# Walking a nanobody across a MORN-repeat sheet

Let's start with the surface. The target was a MORN repeat variant from Streptomycetaceae, and the binder covered a face of it built from β-strands and the loops between them. That face was mixed: greasy side chains sat beside acidic ones, basic ones and exposed backbone. A good binder had to answer all of these at once.

The binder was a nanobody, a single antibody domain that reaches its target mostly through three loops, CDR1, CDR2 and CDR3. Nothing here was measured: the structures and the outcomes alike are a model's computed predictions of binding.

Target sequence: MQRINFDDPDVGKDEDLRVVYRDELFTGEVEEFAGDARVALSTYRDGVPDGPTIEWYPDGTLRSKGSLRMGQVVGEFKDWHPNGVLAVSRIFDERTTLVEHYEWDRNGLPTLTWRFADEEAAHSAW

Starting nanobody: QVQLVESGGGLVQAGGSLRLSCAASGSTSSILKMGWYRQAPGKQRELVAAINSGGNIQYADSVKGRFTLSRDNAKNTVYLQMNSLKPEDTAVYYCNVLTARSYWGQGTQVTVSS

The two are predicted to dock like this:
Amino acid sequence: MQRINFDDPDVGKDEDLRVVYRDELFTGEVEEFAGDARVALSTYRDGVPDGPTIEWYPDGTLRSKGSLRMGQVVGEFKDWHPNGVLAVSRIFDERTTLVEHYEWDRNGLPTLTWRFADEEAAHSAW
Amino acid sequence: QVQLVESGGGLVQAGGSLRLSCAASGSTSSILKMGWYRQAPGKQRELVAAINSGGNIQYADSVKGRFTLSRDNAKNTVYLQMNSLKPEDTAVYYCNVLTARSYWGQGTQVTVSS
């Protein structure tokens, strides 16, 4: 799988947010650096996100992680606090609908819990 | 590592127009989706319009035909042209940019008087 650096002058994005490399839609991985530290790596097919997308803090600790299928968010997207504690979890279904959303503070205390199924059950009781 | 600058809100009479803009800067290579949400008093935040990678634009049913989302790729900026405004469009409008995480602007008030 080809990997390119977003700072490469031959890399760009078109009007539809598709990655273009040397005037062609790109298939492969695109990475981004802050100084010497890699801070992002994303996967594309024909210029469209398809596969993992990952971000790091400059010290190499995970900052966020998720996946796309044909440009659409799918599955679980996670964010972490800088101390490595999970901060956010969002879960998308195959129709790209957010179905679960959780948040935690830096000590791991839950600060938001939301599930579509809980709301749907409440509405169905009426 | 994405910074958002919003502008363009304000007060307008029903039937009028406003244009919102949101410029993204910073680590923009990882942007997957850009768009606008709104939240009226006492209501949940709702999607207004967003562009996904690949060029698909989604609009809320309540704004179709009246609002137009567009993008200036060179400036990493999205615009929301709001025409035929109704009092029901009154809300705080938030720019949203999705990478592996979600970024939100500060919000801009749109008020449509009758």

Residues are numbered sequentially along each chain, not by an antibody scheme.

In the starting model, CDR1 lay near the target's F6, K13 and E32, with L32 packed on P49 and L68. In CDR2, S53 reached L17 and P49, while G54 and G55 paired with D16 backbone to backbone. In CDR3, T99 hydrogen-bonded to E55, A100 rested on S64, and R101 sat close to R63, two positive charges side by side. That was our first baseline.

## Round 1: S53M/L98I

The first round changed two loops. In CDR2, S53 used its side chain to hydrogen-bond to the backbone of L17, and it also packed on P49. In CDR3, the binder's L98 made only light contact with the target's V73 and R90.

Predicted binding with S53M/L98I worsened, so the baseline stayed. The model gave no reliable placement for either new side chain. Isoleucine is as greasy as leucine but branches differently, so shape may have mattered at 98, though the pair couldn't tell us which mutation hurt.

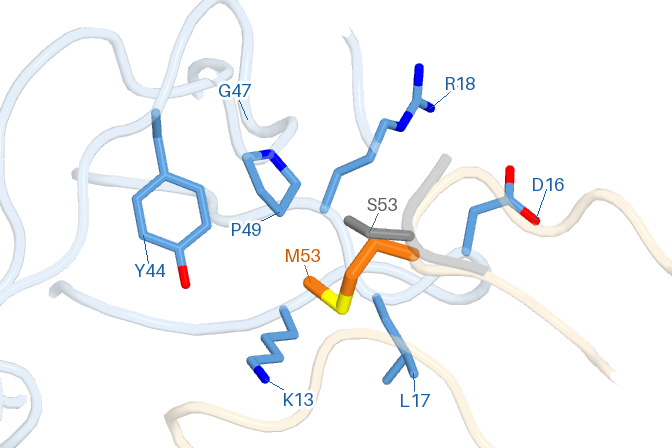
Close-up of S53M with the old side chain in gray, the new one in orange and target residues, including L17 and P49, in blue. Throughout, dashed lines are the polar contacts of just the one model drawn; the text goes by what most predictions agree on, which may be fewer bonds.

## Round 2: L98S/R101L

Next came two CDR3 mutations. L98 was the same light contact with V73 and R90, now exchanged for something small and polar. R101, the arginine facing the target's R63, became an uncharged, greasy leucine.

When L98S/R101L was modeled, the complex with the target was predicted to be destabilized, and the baseline held. Again, we had no trustworthy contacts to read. Serine gives up leucine's greasy surface, which may have cost something beside V73. Removing the like charge at 101 was evidently not enough to rescue the pair.

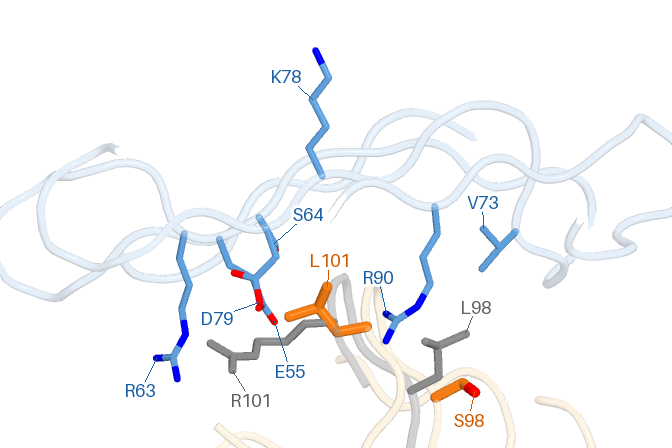
Close-up of R101L and L98S, with target residues including R63, V73 and R90.

## Round 3: T28D/G55N

This round moved to CDR1 and CDR2. T28 only grazed the target's K13. G55 took part in the backbone pairing with D16, and glycine, having no side chain, sits easily in tight places.

Basically, T28D/G55N pushed predicted binding downward, and the baseline was kept. The modeled interface was too uncertain to show what replaced the old contacts. One possibility is that asparagine brought bulk to a spot where glycine had none, disturbing the pairing with D16. The aspartate was there too, so that stays a guess.

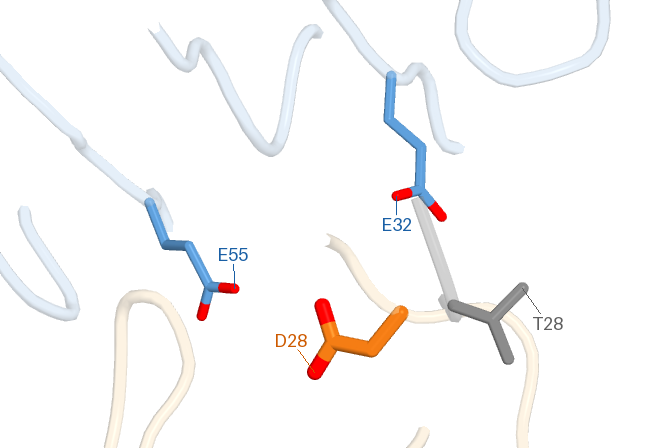
Close-up of T28D, with target residues E32 and E55.

## Round 4: T28V/R101I

T28, still a light neighbor of K13, became valine, similar in size but without the hydroxyl. R101, still beside R63, became isoleucine.

In the presence of T28V/R101I, binding to the target appeared diminished, by the model's reckoning. We went on from the same baseline. The new side chains could not be placed with confidence. A plausible reading is that a greasy residue at 101 had little to offer a neighborhood of charged and polar groups, but T28V shared the round.

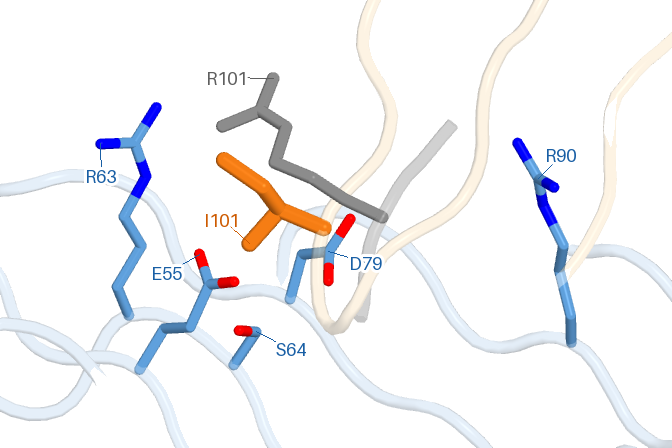
Close-up of R101I, with target residues including E55, R63 and S64.

## Round 5: L98V

Here, a single mutation. L98 touched V73 and R90 only lightly, and valine kept the greasy character while trimming the side chain.

The model suggested that L98V left affinity for the target lower than before, and the baseline was unchanged. No dependable new contacts came with it. Still, with nothing else altered, the predicted loss belonged to this mutation. Valine is shorter than leucine, so lost reach is a reasonable inference.

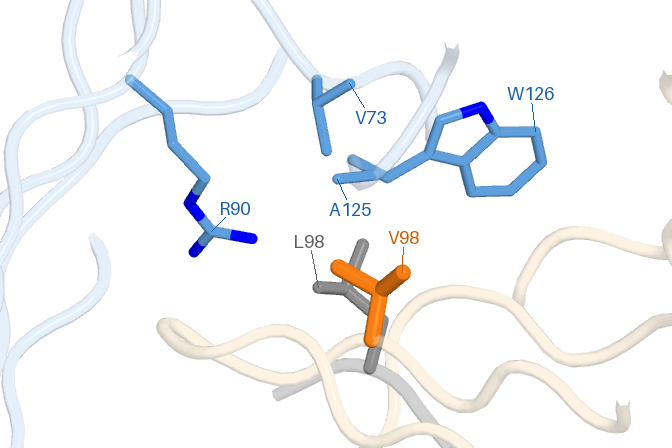
Close-up of L98V, with target residues including V73, R90 and W126.

## Round 6: T99P/A100K

Now the middle of CDR3. T99 hydrogen-bonded to the target's E55, and its neighbor A100 packed on S64. The mutations brought in a rigid proline and a long, positively charged lysine.

Predicted binding with T99P/A100K worsened, and the baseline stood. The model did not commit to an arrangement for the new pair. Proline's side chain cannot form the hydrogen bond that threonine made to E55, which may explain part of the loss. Lysine's share could not be separated out.

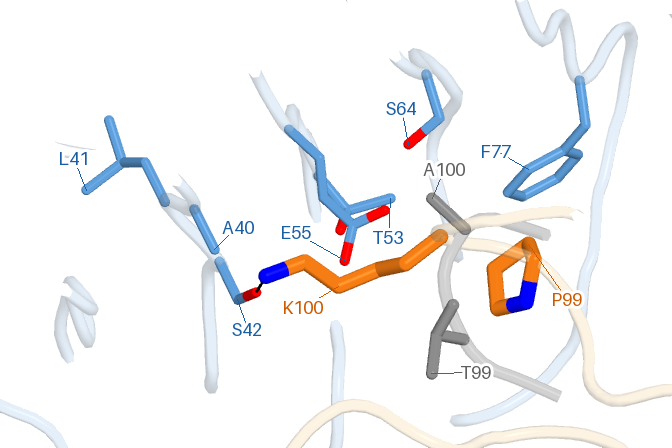
Close-up of A100K and T99P, with target residues including E55 and S64.

## Round 7: N52Y/S53W

Back to CDR2, with two aromatic residues. N52 brushed past D16, L17, G71 and Q72 without a firm hold on any. S53 had its hydrogen bond to the backbone of L17 and its packing on P49.

When N52Y/S53W was modeled, the complex with the target was predicted to be strongly stabilized, and this pair became the new baseline. W53 packed on V48 and P49, while Y52 touched L17 only lightly. Elsewhere, L98 now packed on the target's W126, Y37 hydrogen-bonded to that residue's backbone, and the backbone of T28 bonded to E32. The serine's bond to L17 was gone, as was S30's to E55. Tryptophan's broad, greasy ring probably suited V48 and P49, though the two mutations arrived together.

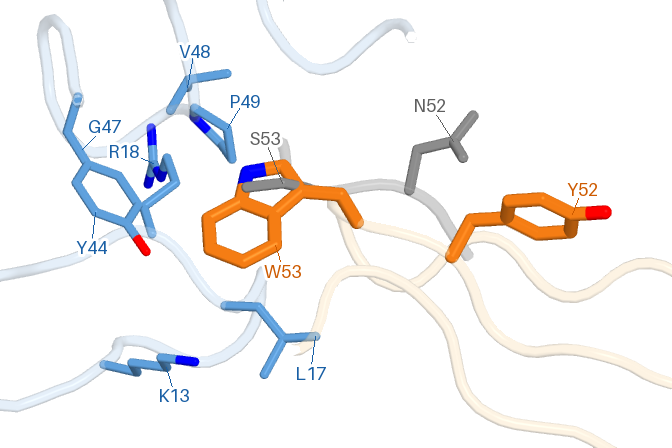
Close-up of S53W and N52Y, with target residues including L17, V48 and P49.

## Round 8: Y52D/R101T

Y52, which had made only that slight contact with L17, became aspartate. R101 packed on S64 and D79 but still faced R63 with a like charge, and it became threonine.

Basically, Y52D/R101T pushed predicted binding upward, and we carried both mutations forward. The binder shifted on the surface. D52 hydrogen-bonded to T96, while T101 hydrogen-bonded to E55 and S64 and packed on R63. CDR1 rearranged: S27 took up a bond to E32 as T28 and S29 lost theirs, L32 packed on F77, and K33 on V73. A short, polar threonine seems to fit beside E55 and S64, but the shift and the second mutation blur the credit.

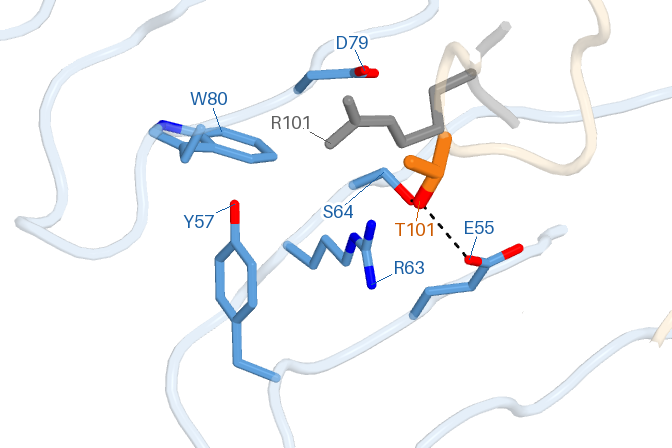
Close-up of R101T, with target residues including E55, R63 and S64.

## Round 9: T101I/S102N

The new threonine was tested straight away. T101 had its bonds to E55 and S64. Next to it, S102 hydrogen-bonded to R90 through its side chain and to D79 through its backbone. The mutations were to isoleucine and asparagine.

In the presence of T101I/S102N, predicted binding to the target appeared greatly diminished, so the baseline was retained. The contacts dissolved into uncertainty. Isoleucine's side chain cannot hydrogen-bond, so the links from 101 to E55 and S64 would have suffered. The asparagine may have done harm as well.

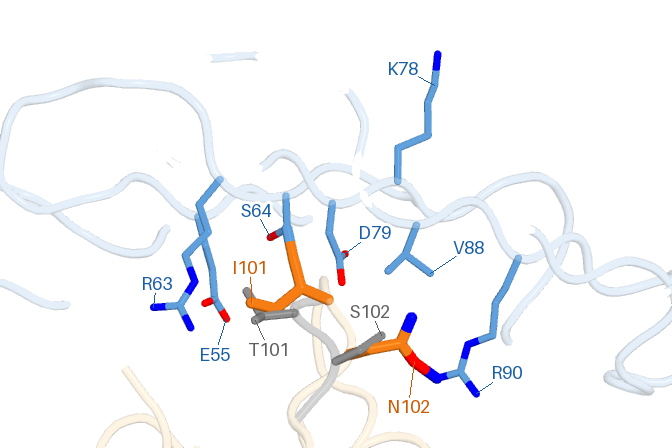
Close-up of T101I and S102N, with target residues including E55, S64, D79 and R90.

## Round 10: W53Y/T99R

W53 now packed across L17, R18, V48, P49 and G71, and tyrosine was a smaller aromatic with a hydroxyl. T99 still bonded to E55, and arginine offered it a full positive charge.

The model suggested that W53Y/T99R left affinity for the target lower than before, and the baseline persisted. This time the contacts were readable. Y53 bonded to the backbone of L17 but packed only on L17 and P49. R99 formed salt bridges with E32 and E55, yet the backbone bond from A100 to S64 disappeared. The likeliest cost was the ground tryptophan had covered, and the new salt bridges did not make up the difference.

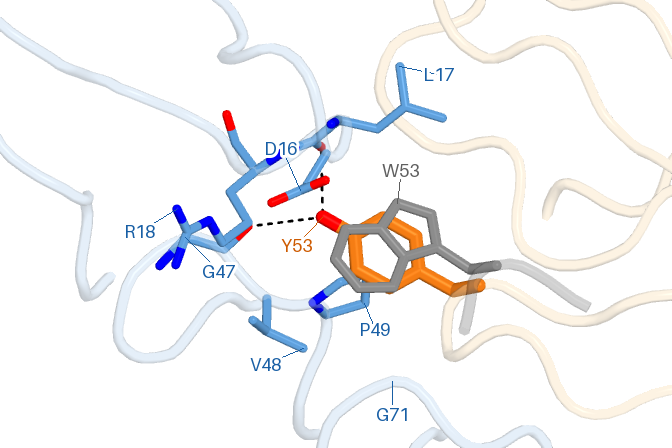
Close-up of W53Y, with target residues including L17, R18, V48 and P49.

## Round 11: A100F/S102K

A100 packed among T53, E55 and S64, with its backbone bonded to S64. S102 held R90 and D79. In came a large aromatic and a long, charged side chain.

Predicted binding with A100F/S102K worsened badly, and the baseline survived. The model lost its grip on how this stretch of CDR3 sat. Phenylalanine is far larger than alanine and may simply not have fitted, though S102K could be equally to blame.

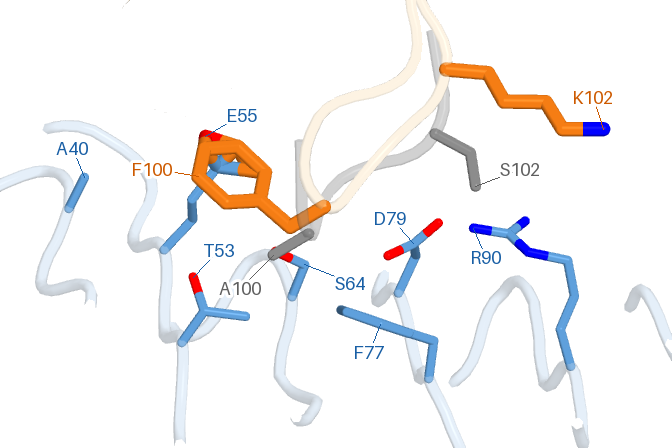
Close-up of A100F and S102K, with target residues including T53, S64, D79 and R90.

## Round 12: N56Q/N96H

N56, in CDR2, lightly touched Q72 and T96. N96, at the start of CDR3, hydrogen-bonded to R90. Glutamine was one step longer than asparagine, and histidine brought a ring.

When N56Q/N96H was modeled, the complex with the target was predicted to be severely destabilized, and the baseline remained. Oddly, the local contacts barely moved: Q56 still grazed its neighbors, now including R95, and H96 kept its bond to R90. Farther off, Y37 lost its bond to R90, and Q58 its packing on the target's L98. Those losses may have contributed, but the contacts don't fully explain so large a drop.

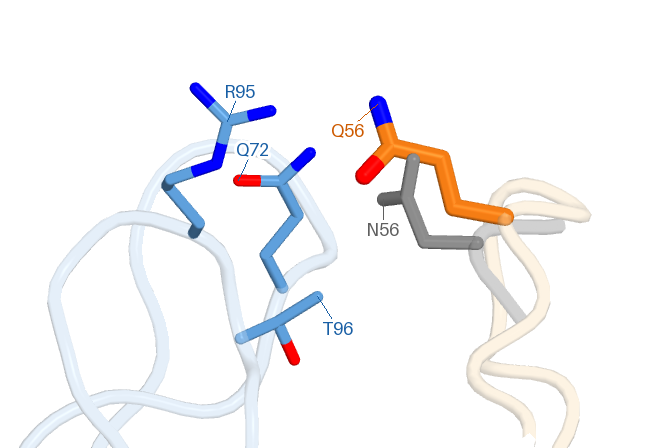
Close-up of N56Q, with target residues Q72, R95 and T96.

## Round 13: T101R

One mutation again, and a familiar residue. T101, bonded to E55 and S64, was turned back into arginine, this time with W53 and D52 in place.

Basically, T101R pushed predicted binding sharply downward, and threonine stayed in the baseline. R101 packed on E55 and R63 and kept its backbone bond to S64, but the side-chain hydrogen bonds were gone. Small gains by L32 on V73 and A100 on I54 did not compensate. Putting a positive charge back beside R63 is the simplest explanation.

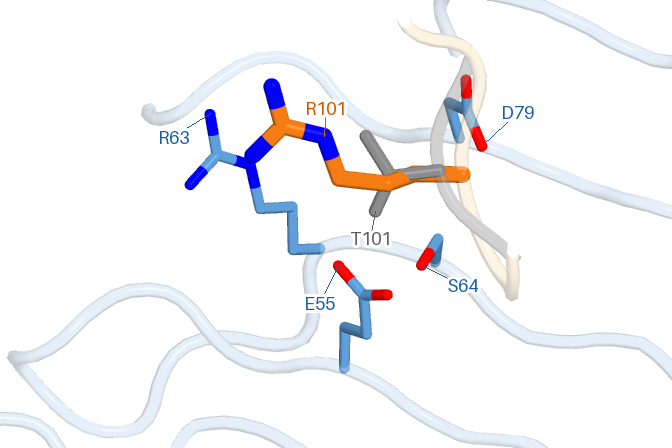
Close-up of T101R, with target residues E55, R63, S64 and D79.

## Round 14: N56G/A100G

Both positions now went to glycine. N56 was the light contact near Q72 and T96, and A100 was the small residue packed among T53, E55 and S64.

In the presence of N56G/A100G, predicted binding to the target appeared diminished, leaving the baseline alone. G56 had no lasting contact with the target, and G100 only skimmed E55, S64 and their neighbors. L98 did pack on V73, and T101 bonded to R63. Glycine has no side chain to pack with, so lost contact around 100 is a fair inference, with the caveat that 56 changed too.

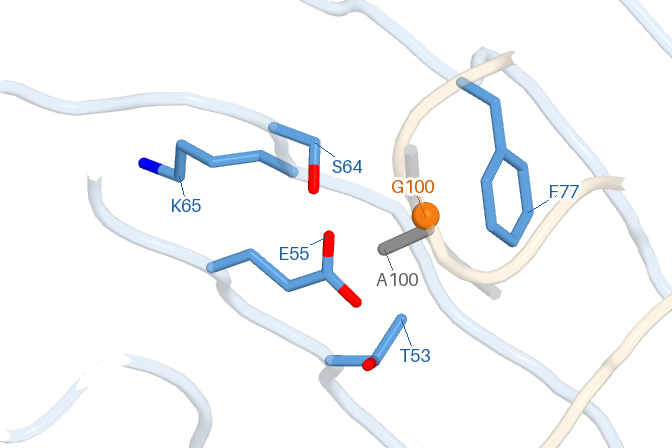
Close-up of A100G, with target residues including T53, E55 and S64.

## Round 15: S29K/K33M

Over to CDR1. S29 packed on F6 and K13 and bonded to K13 through its backbone. K33 lay against V73 and F92, a charged residue in greasy company. Serine became lysine, and lysine became methionine.

The model suggested that S29K/K33M left affinity for the target higher than before, and both mutations joined the baseline. K29 stretched over F6, V11, G12 and K13, without the earlier backbone bond. M33 packed on F92, and W104 picked up H101. An uncharged, greasy methionine probably suited F92 better than lysine did, but the round could not divide the credit.

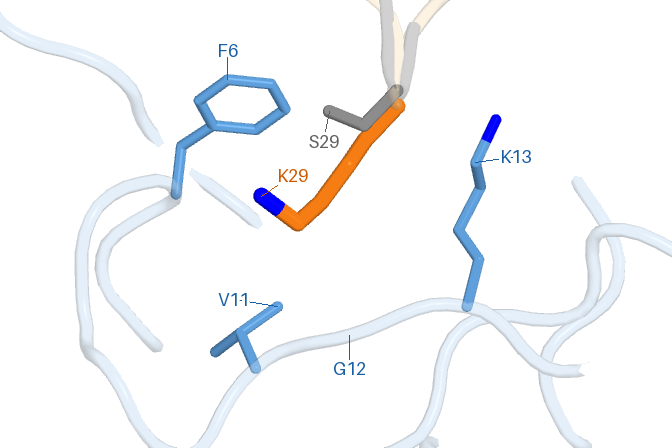
Close-up of S29K, with target residues F6, V11, G12 and K13.

## Round 16: L32N

L32 packed on P49, L68 and F77, an apparently comfortable greasy contact. Asparagine was smaller and polar.

Predicted binding with L32N improved, and the baseline moved with it. N32 itself touched less, keeping only L68. The gains lay around it: M33 and D52 both packed on V73, and Q44 on L112, while W104 let go of H101. Its own contacts don't explain the benefit, so perhaps the smaller side chain let its neighbors settle better.

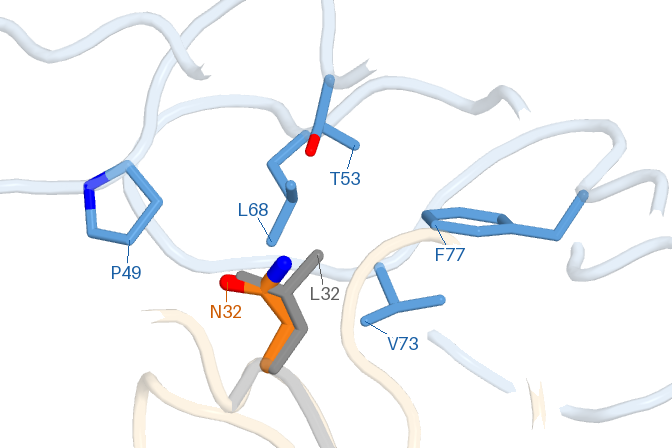
Close-up of L32N, with target residues including P49, L68 and F77.

## Round 17: D52Y

D52 hydrogen-bonded to T96 and to the backbone of V73, and packed on both. Tyrosine had been at this position before, in an earlier setting.

When D52Y was modeled, the complex with the target was predicted to be essentially unaffected, so the baseline kept its aspartate. Y52 packed on V73, F92 and T96 and bonded to the backbone of the target's L98. Y37 gained a bond to H101, but G54 lost its backbone pairing with G71, and M33 its packing on V73. One set of contacts seems to have been traded for another of similar worth.

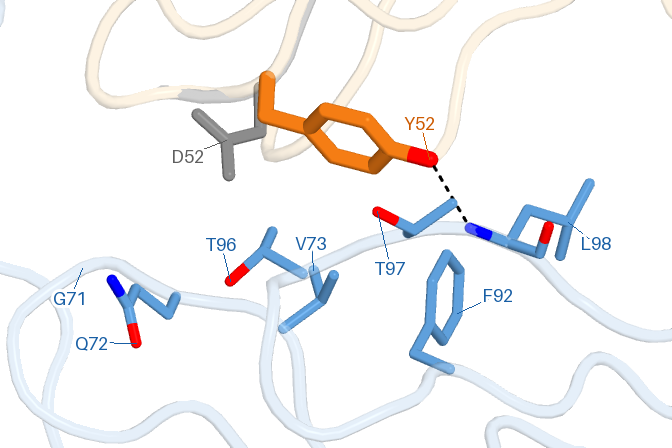
Close-up of D52Y, with target residues including V73, F92, T96 and L98.

## The design we ended with

The best design overall was therefore the baseline from L32N. It carried S29K, L32N, K33M, N52D, S53W and R101T relative to the start, and was predicted to bind far better.

Final nanobody: QVQLVESGGGLVQAGGSLRLSCAASGSTKSINMMGWYRQAPGKQRELVAAIDWGGNIQYADSVKGRFTLSRDNAKNTVYLQMNSLKPEDTAVYYCNVLTATSYWGQGTQVTVSS

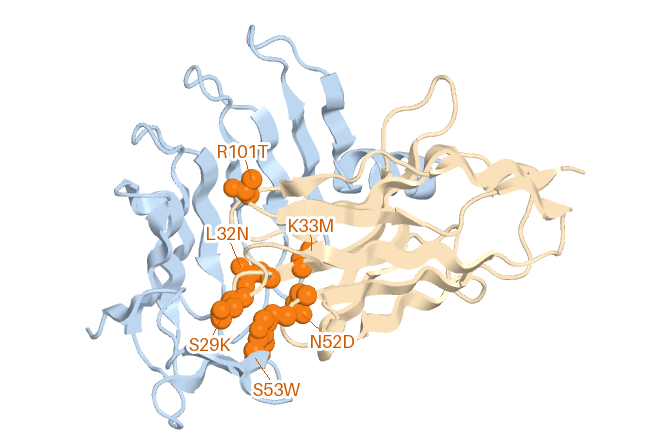
The whole final complex, with the target in pale blue, the binder in pale orange and the side chains that differ from the start as orange spheres.

## What this target wanted from a binder

CDR2 supplied the broad anchor. The predictions favored a large aromatic at 53, where tryptophan covered L17, R18, V48, P49 and G71. Methionine and tyrosine fared worse there, though always alongside another mutation. Position 52 was more forgiving: aspartate and tyrosine came out about even in the late design.

CDR3 supplied the polar grip. At 101, the predictions favored a short, hydrogen-bonding threonine facing E55 and S64. Arginine beside R63 was clearly worse on its own, and greasy replacements did poorly in pairs. T99 bonded to E55, and S102 to R90 and D79; no replacement tried at either site helped, but none was tested alone. Position 100 seemed to want alanine, since glycine, lysine and phenylalanine all came in losing pairs. At 98, leucine packed on V73 and F77, and even the small step to valine cost predicted binding.

CDR1 did best with lysine at 29 and methionine at 33, tested only together, and with asparagine at 32, which earned its place alone. That last one is worth remembering: a residue that touches less can still belong to a better predicted interface.

So, for this surface, the predictions favor a wide aromatic over the L17 and P49 patch, leucine near V73, and small polar groups by E55 and S64. They advise against positive charge next to R63, and against bulk in the tight middle of CDR3.